A binder for this site on thioredoxin from Cavenderia fasciculata has to grip a surface built largely of loops, where an exposed tryptophan and a few aliphatic side chains lie among polar and charged groups. The chemical problem is to cover the nonpolar parts while leaving the polar ones with hydrogen-bond partners or access to water.

The target sequence is: MSYIEPKSAQEFDSAIESALKNDPYVVIYYTATWCGPCRAIAPVFTKSSQDNTNVKFFKVDIDLTQESPRVATISSVPKFEFYKSGSKVSEFAGASAANLNKSVADLQA

The starting binder, a nanobody, is: QVQLQESGGGLVQPGGSLRLSCAASGSDLSISAVGWYRQAPGKQREPVAISEDEDNIKYAEPVKGRFTISRDNAQNKVYLQMNSLKPEDTAVYYCWLGDYDTGRMSWGQGTQVTVSS

The predicted pose of the binder on its target:
């Protein structure tokens, strides 16, 4: 897969800590199976992860990872967070393909 | 604004039962995922029972076979029947709603459940 899909809060916390230390560009996509807008943006997220191999992508099901401190702050899905060299540089909520594509491009600029 | 108000918590002996209720307003349960979360002292809030719809219900492993989630769309209420209660079930229980169309989530204020002799 072109993205990491943690199956537990522990797996997510471990993997994201490593990625933020080691990878220059990280994108976190928070999703849930019940979420209609998440279903709509999912193909765009998948395509972005395939097209941008220099960026580390996470697809995080919030219902499987609720014990994670990062997930505990999420009040709306889909939610996207963008990290450069370990620091969050932007975020947005909602199923905007335009915002996702622009943010991934801007992250690498 | 979605508002969720829990009731039915209290003190109960091990092996006892409680039924929690959640009154929802500002939402339509027929287009919502609903559920119950709990938070014990010093722990993160965790899912207990999630009804994504009437056909897709998931329970946390420690409560399987003992707890049952249900909903009454006409009265806009969600229920949690808790049987065979154990001391480790002691927590604040929160009603939860996820809106299918917007992806927004809401939690209630919580109701305390204490299982102790």
């Amino acid at each position: 897969m072109s993205y990491i899909e943690p199956k537990s809060a522990q797996e997510f916390d471990s993997a994201i800590e490593s990625a933020l230390k080691n990878d220059p560009y990280v994108v976190i996509y928070y999703t849930a199976t019940w979420c209609g807008p998440c279903r709509a943006i999912a193909p765009v997220f998948t395509k972005s992860s395939q097209d941008n191999t220099n960026v580390k992508f996470f697809k995080v099901d919030i219902d499987l990872t609720q014990e994670s401190p990062r997930v505990a702050t999420i009040s709306s899905v889909p939610k996207f967070e963008f990290y450069k060299s370990g620091s969050k540089v932007s975020e947005f909520a909602g199923a905007s393909a335009a915002n996702l594509n622009k943010s991934v491009a801007d992250l690498q600029a | 604004q979605v508002q969720l108000q829990e009731s039915g918590g209290g003190l109960v002996q091990p092996g006892g039962s409680l039924r929690l209720s959640c009154a929802a307003s500002g939402s339509d349960l027929s287009i919502s995922a609903v559920g119950w979360y709990r938070q014990a002292p010093g722990k993160q809030r965790e899912p207990v029972a999630i009804s994504e719809d009437e056909d897709n219900i998931k329970y946390a492993e420690p409560v399987k076979g003992r707890f049952t989630i249900s909903r009454d769309n006409a009265q806009n209420k969600v229920y949690l029947q808790m049987n065979s209660l154990k001391p480790e079930d002691t927590a604040v229980y929160y009603c939860w709603l996820g809106d299918y169309d917007t992806g927004r989530m809401s939690w209630g204020q919580g109701t305390q459940v204490t299982v102790s002799s």

Residues are numbered sequentially along each chain, not by an antibody scheme. All structures and effects on binding are computed predictions, not measurements. Each mutant is made from, and compared with, the running best.

## Mutant 1: Tyr100 to Arg

Tyr100, in the binder's CDR3, lies against target Trp34 and forms a backbone hydrogen bond with target Gly36. Arg is expected to enhance affinity, and is carried forward. It keeps both interactions, so the contacts do not explain the gain, though its long side chain can evidently stand in for the ring.

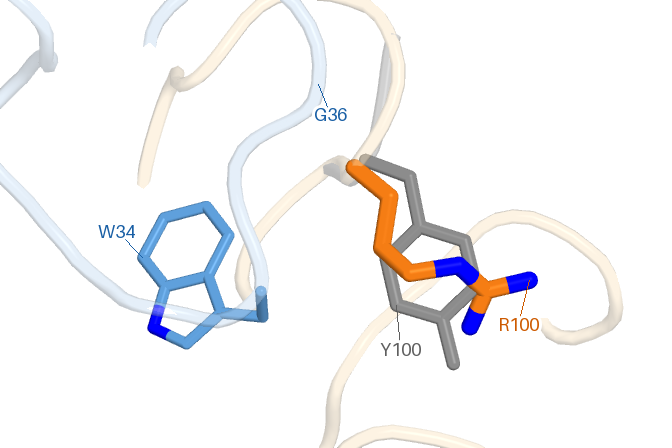
Tyr100 to Arg beside Trp34 and Gly36, with the old side chain gray, the new one orange and target residues blue. The close-ups each come from a single predicted structure, whose polar contacts are dashed; some don't hold up in repeat predictions, and the text doesn't count them.

## Mutant 2: Arg100 to Pro

Pro replaces the binder's new Arg100, which touches target Trp34 and bonds to the Gly36 backbone. The result is a large predicted loss. The hydrogen bond survives but the Trp34 contact goes, perhaps because proline's compact ring cannot reach the indole.

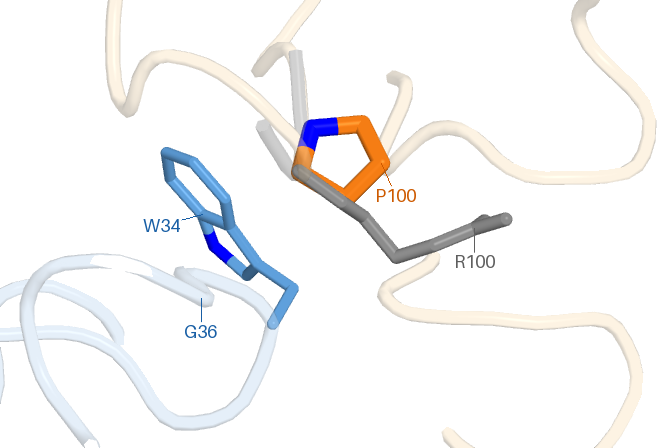
Arg100 to Pro, with target Trp34 and Gly36.

## Mutant 3: Gly103 to Leu

Gly103 in CDR3 makes a backbone-to-backbone hydrogen bond with target Val77. With Leu here, predicted binding is sharply reduced. No reliable bound arrangement emerges. The close approach of the two backbones may leave no room for a side chain, or the loop may need a conformation that favors glycine.

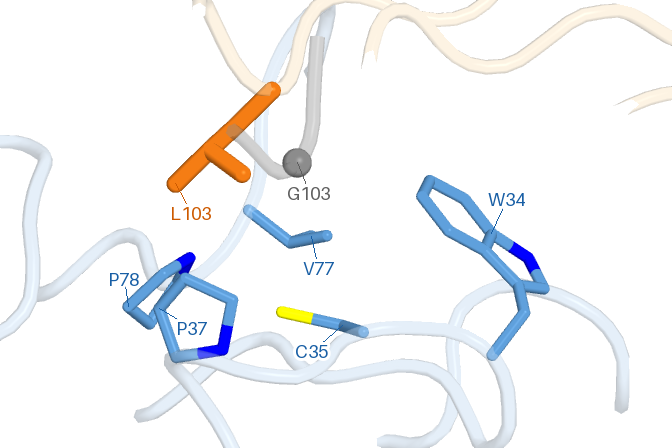
Gly103 to Leu near target Trp34, Pro37 and Val77.

## Mutant 4: Lys58 to Arg

Lys58, in CDR2, only grazes target Thr33. Predicted binding is essentially unchanged with Arg, and Lys stays. Arg does form a salt bridge with target Asp63, but an exposed ion pair may barely repay the cost of displacing water.

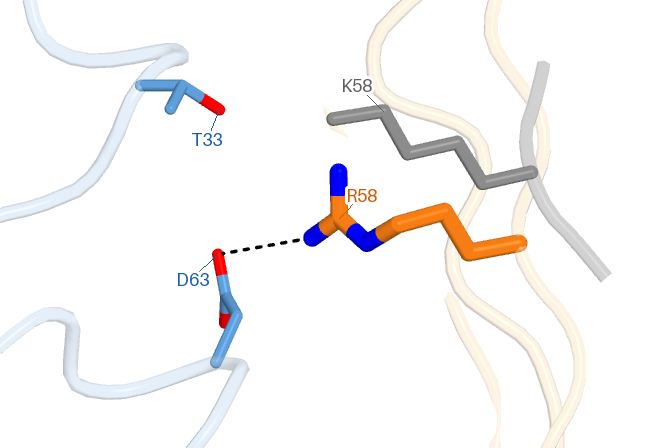
Lys58 to Arg, with target Thr33 and Asp63.

## Mutant 5: Trp96 to Glu

The binder's Trp96, in CDR3, rests against target Trp34. On substitution with Glu, predicted affinity decreases steeply. The model cannot place this mutant with confidence. A small, charged carboxylate is probably a poor substitute for a broad aromatic surface beside the target's indole.

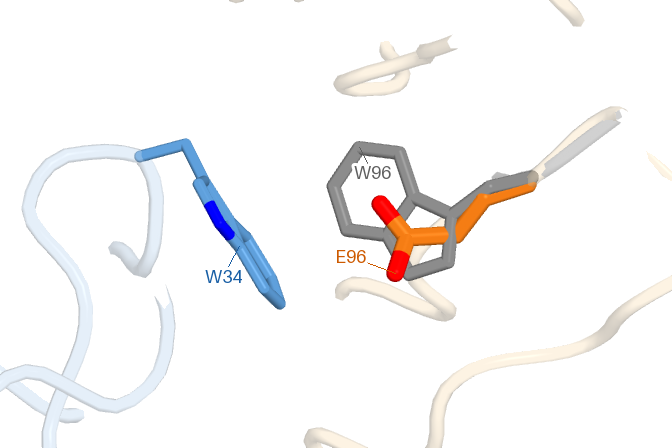
Trp96 to Glu, overlaid on the earlier design's pose, beside target Trp34.

## Mutant 6: Met105 to Tyr

Met105 in CDR3 contacts target Trp34, Ile62, Ile74, Ser75 and Ser76, and its backbone bonds to that of Ser75. Tyr is expected to reduce affinity substantially. Yet it keeps all of this and adds a hydrogen bond to the Ile74 backbone, while binder Arg104 and Trp107 reach target Ser76 and Gln66. The contacts do not account for the loss, though the rigid ring may be too bulky here.

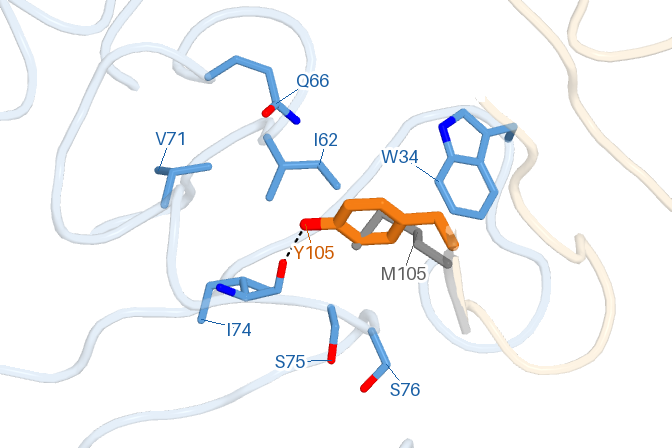
Met105 to Tyr among target Trp34, Ile62, Ile74, Ser75 and Ser76.

## Mutant 7: Arg104 to Ile

Arg104 in CDR3 brushes target Ser75 and Ser76. Ile makes no appreciable difference to predicted binding, and is not kept. Its contact with the serines is equally faint, suggesting that this side chain contributes little.

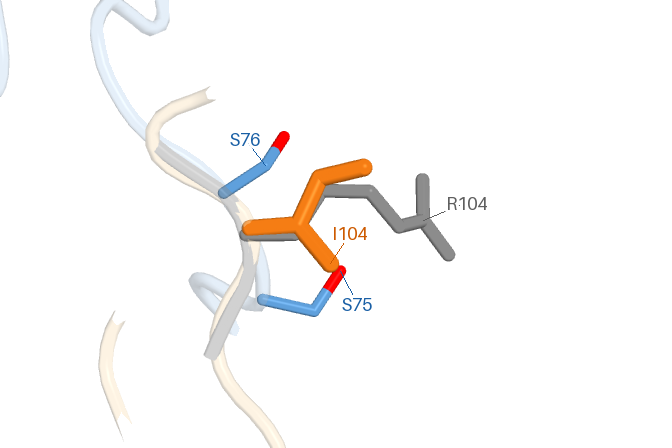
Arg104 to Ile, with target Ser75 and Ser76.

## Mutant 8: Asp101 to Leu and Gly103 to Phe

In CDR3, Asp101 lightly touches target Pro37, while Gly103 bonds to the Val77 backbone. Together the substitutions give a large predicted loss, with no dependable pose. Their effects cannot be separated, although Phe103 is the likelier cause given the earlier result with Leu103.

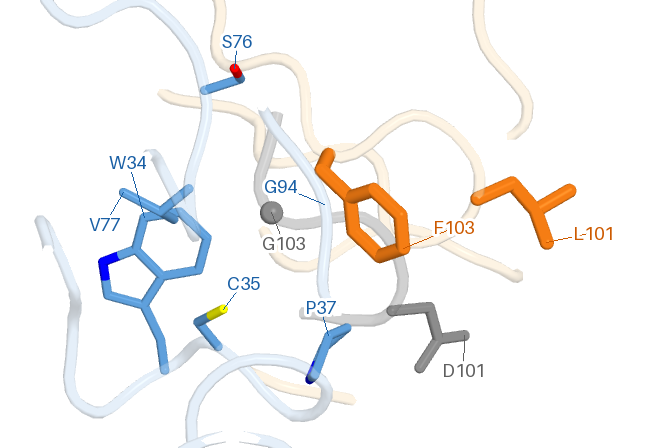
Asp101 to Leu and Gly103 to Phe near target Trp34, Pro37 and Val77.

## Mutant 9: Asp101 to Ala

Here the binder's Asp101, at the edge of target Pro37, is changed alone. Predicted affinity holds about level, and Asp remains. Ala is just as peripheral, and a contact between binder Gln44 and target Glu67 lapses. The carboxylate appears dispensable.

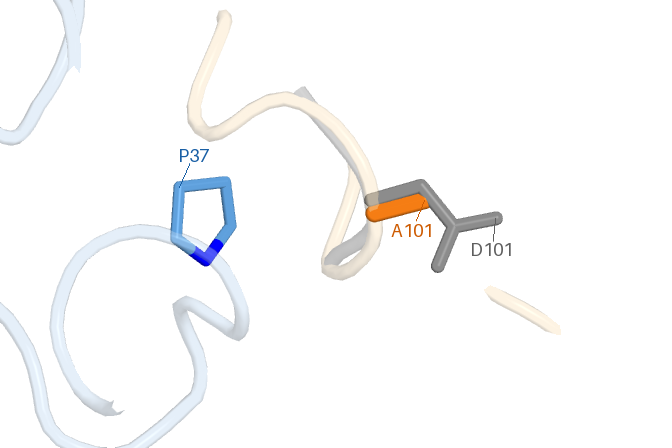
Asp101 to Ala beside target Pro37.

## Mutant 10: Gly103 to Arg

Arg takes the place of binder Gly103, the backbone partner of target Val77. Predicted binding is greatly reduced, and the complex is again uncertain. A flexible, charged side chain fares as poorly as Leu, which points to space or backbone geometry as the constraint.

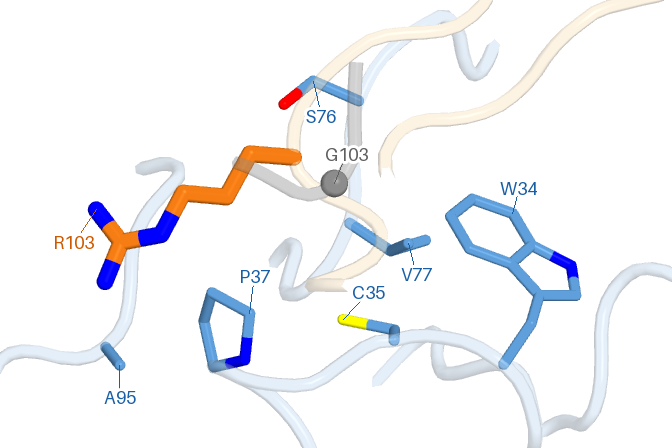
Gly103 to Arg, overlaid on the earlier design's pose, near target Pro37, Ser76 and Val77.

## Mutant 11: Thr102 to Gln

Thr102 in CDR3 makes marginal contact with target Pro37, Ser76 and Val77. With Gln, predicted affinity decreases. The same faint contacts persist and offer no explanation; the branched Thr may help shape the loop.

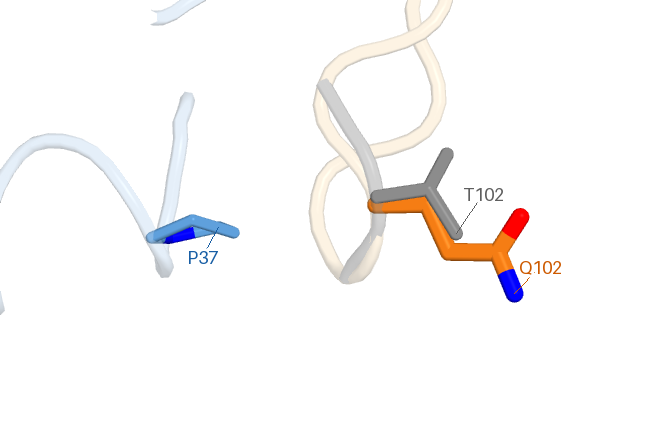
Thr102 to Gln beside target Pro37.

## Mutant 12: Arg100 to Val

Binder Arg100, which meets target Trp34 and Gly36, now becomes Val. This is expected to reduce affinity greatly. Val retains both the Trp34 contact and the Gly36 hydrogen bond, so merely touching the indole is not enough. The longer Arg and Tyr may cover it better.

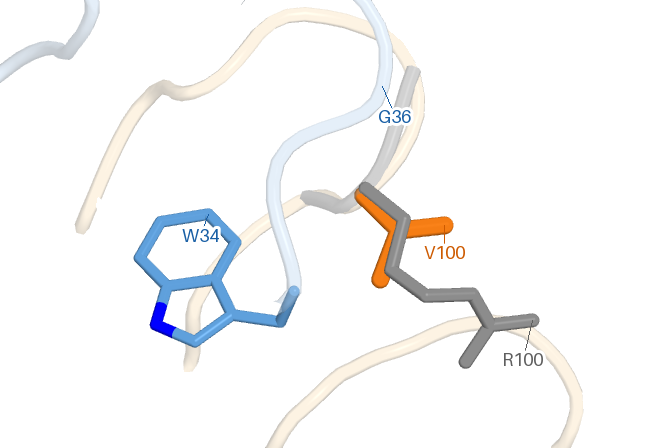
Arg100 to Val, with target Trp34 and Gly36.

## Mutant 13: Arg100 to Asn

Asn offers a short, polar alternative to binder Arg100 beside target Trp34 and Gly36. A large predicted loss follows. The backbone bond remains while the Trp34 contact disappears. Taken with Pro and Val, this suggests that position 100 needs reach in this pose.

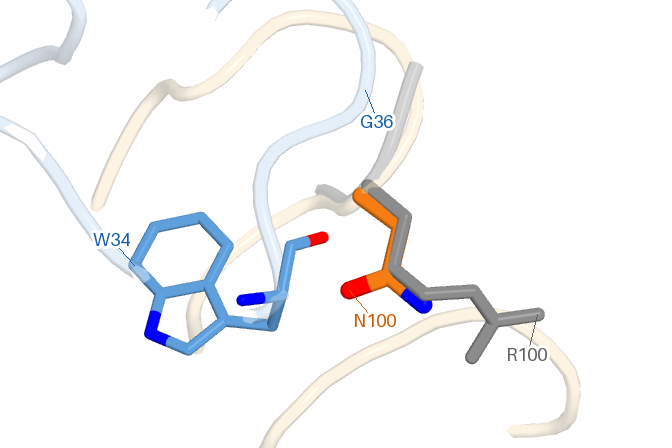
Arg100 to Asn, with target Trp34 and Gly36.

## Mutant 14: Gly103 to Asp

Asp puts a small acidic group on binder residue 103, where Gly bonds to target Val77. Predicted affinity falls steeply, and no convincing pose is found. Nonpolar, positive and negative replacements all behave alike, so having a side chain at all is probably the difficulty.

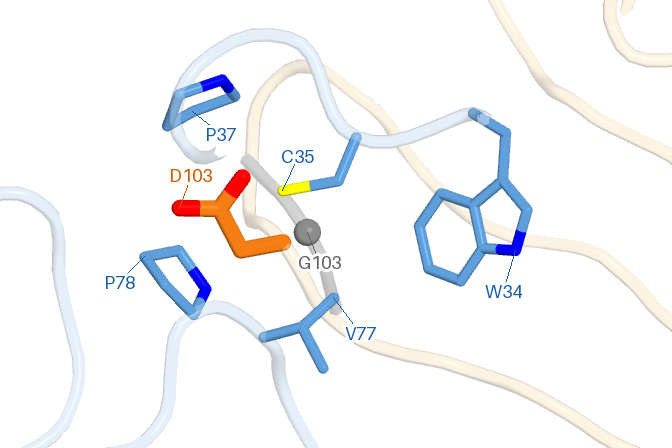
Gly103 to Asp near target Trp34, Pro37 and Val77.

## Mutant 15: Gly98 to Tyr and Arg100 to Glu

Gly98 in CDR3 scarcely reaches target Trp34, while Arg100 lies against it and bonds to Gly36. Predicted binding is improved, and both substitutions enter the running best. Tyr98 nestles against target Trp34, Cys35, Pro37 and Val77 and hydrogen-bonds to the Val77 backbone, whereas Glu100 only skims Gly36 and Pro37.

The pose also shifts. Binder Tyr37 gains a hydrogen bond to Trp34 and a contact with Asp63, and binder Gln44 meets Gln66. Binder Ala33 leaves Trp34, binder Glu52 loses its bond to Thr33, and binder Glu46 moves away from the like-charged Glu67. Filling a nonpolar patch with Tyr is a plausible cause of the gain, but this mutant alone cannot assign the credit.

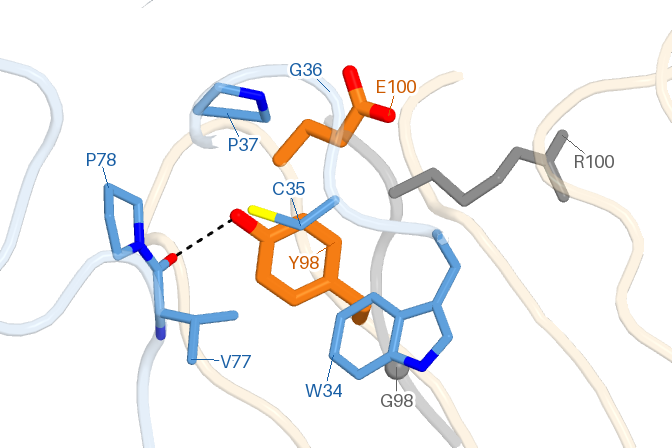
Gly98 to Tyr and Arg100 to Glu, with target Trp34, Cys35, Gly36, Pro37 and Val77.

## Mutant 16: Tyr98 to Asn

The binder's Tyr98 spans target Trp34, Cys35, Pro37 and Val77. Shortening it to Asn brings a large predicted loss. Only the Trp34 contact remains, and binder Met105 also parts from target Ile74. Asn seems too short to cover the patch or bond to the Val77 backbone.

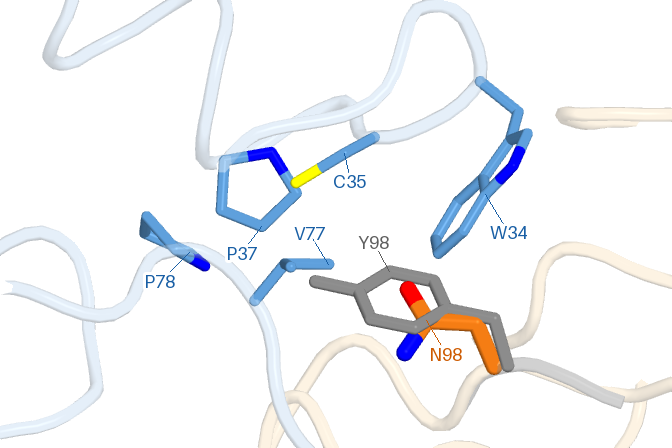
Tyr98 to Asn among target Trp34, Cys35, Pro37 and Val77.

## Mutant 17: Glu100 to Pro

Binder Glu100 sits at the fringe of target Gly36 and Pro37. Predicted binding is about the same with Pro, so Glu stays. Pro settles against Pro37, and binder Gln44 loses touch with target Gln66. Pro was costly in mutant 2, so position 100 probably matters less once Tyr98 is present and the pose has moved.

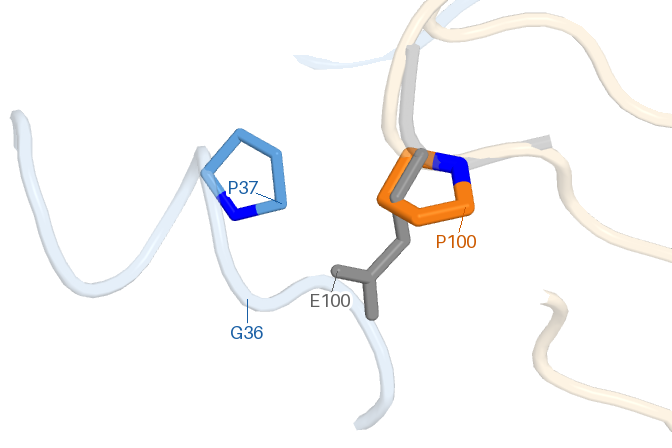
Glu100 to Pro, with target Gly36 and Pro37.

## Mutant 18: Tyr98 to Gly

This reversion removes the binder ring that covers target Trp34, Cys35, Pro37 and Val77, leaving Glu100 in place. Predicted affinity decreases sharply. Gly hardly touches Trp34, and the pose shifts: binder Tyr37 gives up Trp34 and Asp63 for Gln66, Ala33 returns to Trp34, and Glu46 again nears target Glu67. The gain in mutant 15 therefore depends on Tyr98, and Glu100 alone does not supply it.

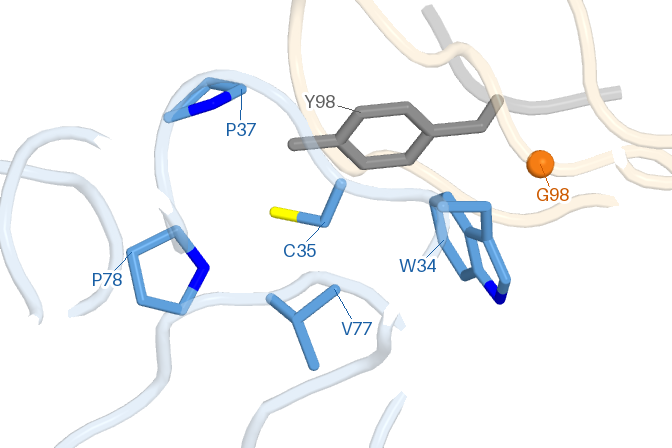
Tyr98 to Gly among target Trp34, Cys35, Pro37 and Val77.

## Mutant 19: Met105 to Ile

Binder Met105 touches target Trp34, Ile62, Ile74, Ser75 and Ser76. Ile gives a predicted gain and is kept. It retains Trp34, both serines and the Ser75 backbone bond, but no longer reaches either isoleucine. The shorter reach does not itself explain the gain. A compact, β-branched residue may steady the backbone pairing, a benefit that the bulky Tyr would offer less well.

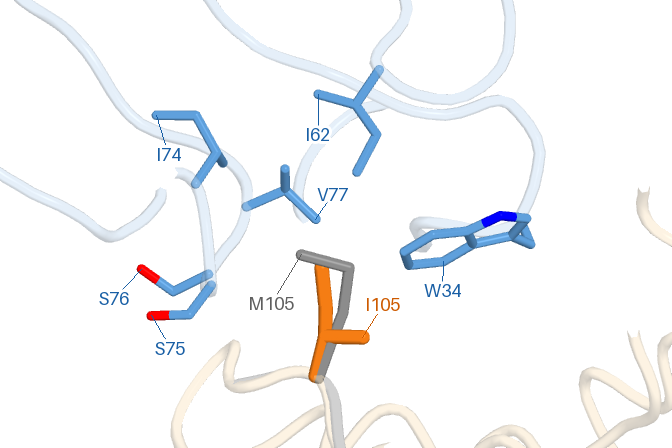
Met105 to Ile among target Trp34, Ile62, Ile74, Ser75 and Ser76.

## What the predictions favor

Mutant 19 is the best design overall, with a confidently modelled interface and much better predicted binding than the start. It differs by Gly98 to Tyr, Tyr100 to Glu and Met105 to Ile.

Its sequence is: QVQLQESGGGLVQPGGSLRLSCAASGSDLSISAVGWYRQAPGKQREPVAISEDEDNIKYAEPVKGRFTISRDNAQNKVYLQMNSLKPEDTAVYYCWLYDEDTGRISWGQGTQVTVSS

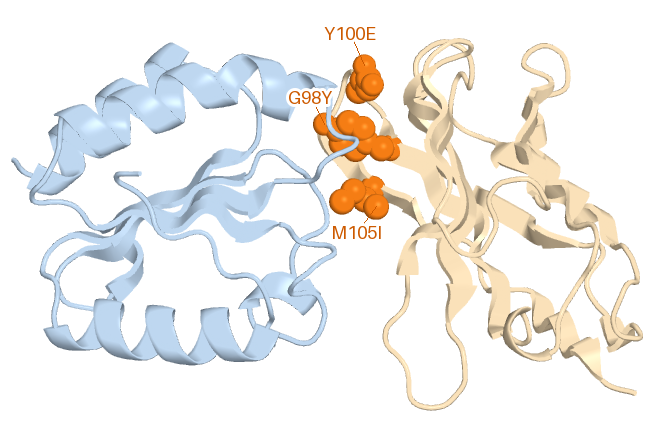
The whole final complex, with the target pale blue, the binder pale orange and side chains that differ from the start as orange spheres.

The interface centers on target Trp34, which is surrounded by binder Ile50, Glu52, Trp96, Tyr98 and Ile105 and hydrogen-bonded by Tyr37. Around it, binder Tyr37 bonds to Asp63, Glu52 forms a salt bridge with Arg39, Gln44 meets Gln66 and Glu67, and the Arg45 backbone bonds to Gln66. These outer residues were not varied, so their individual worth is unknown.

The predictions favor Trp at binder position 96 and, at 98, an aromatic ring whose hydroxyl reaches the target's Val77 backbone. They favor Gly at 103 and a compact aliphatic residue at 105, which pair backbone to backbone with target Val77 and Ser75. Thr is preferred to Gln at 102. Positions 58, 101 and 104 tolerate the single substitutions tried, and 100 accepts Glu or Pro once Tyr98 is present.

The changes to avoid are a side chain at 103, an acid at 96, a small residue at 98, a bulky ring at 105, and a short residue at 100 while 98 is Gly. An added salt bridge or hydrogen bond does not by itself raise predicted affinity; the models favor a close fit around Trp34 with the backbone pairing intact.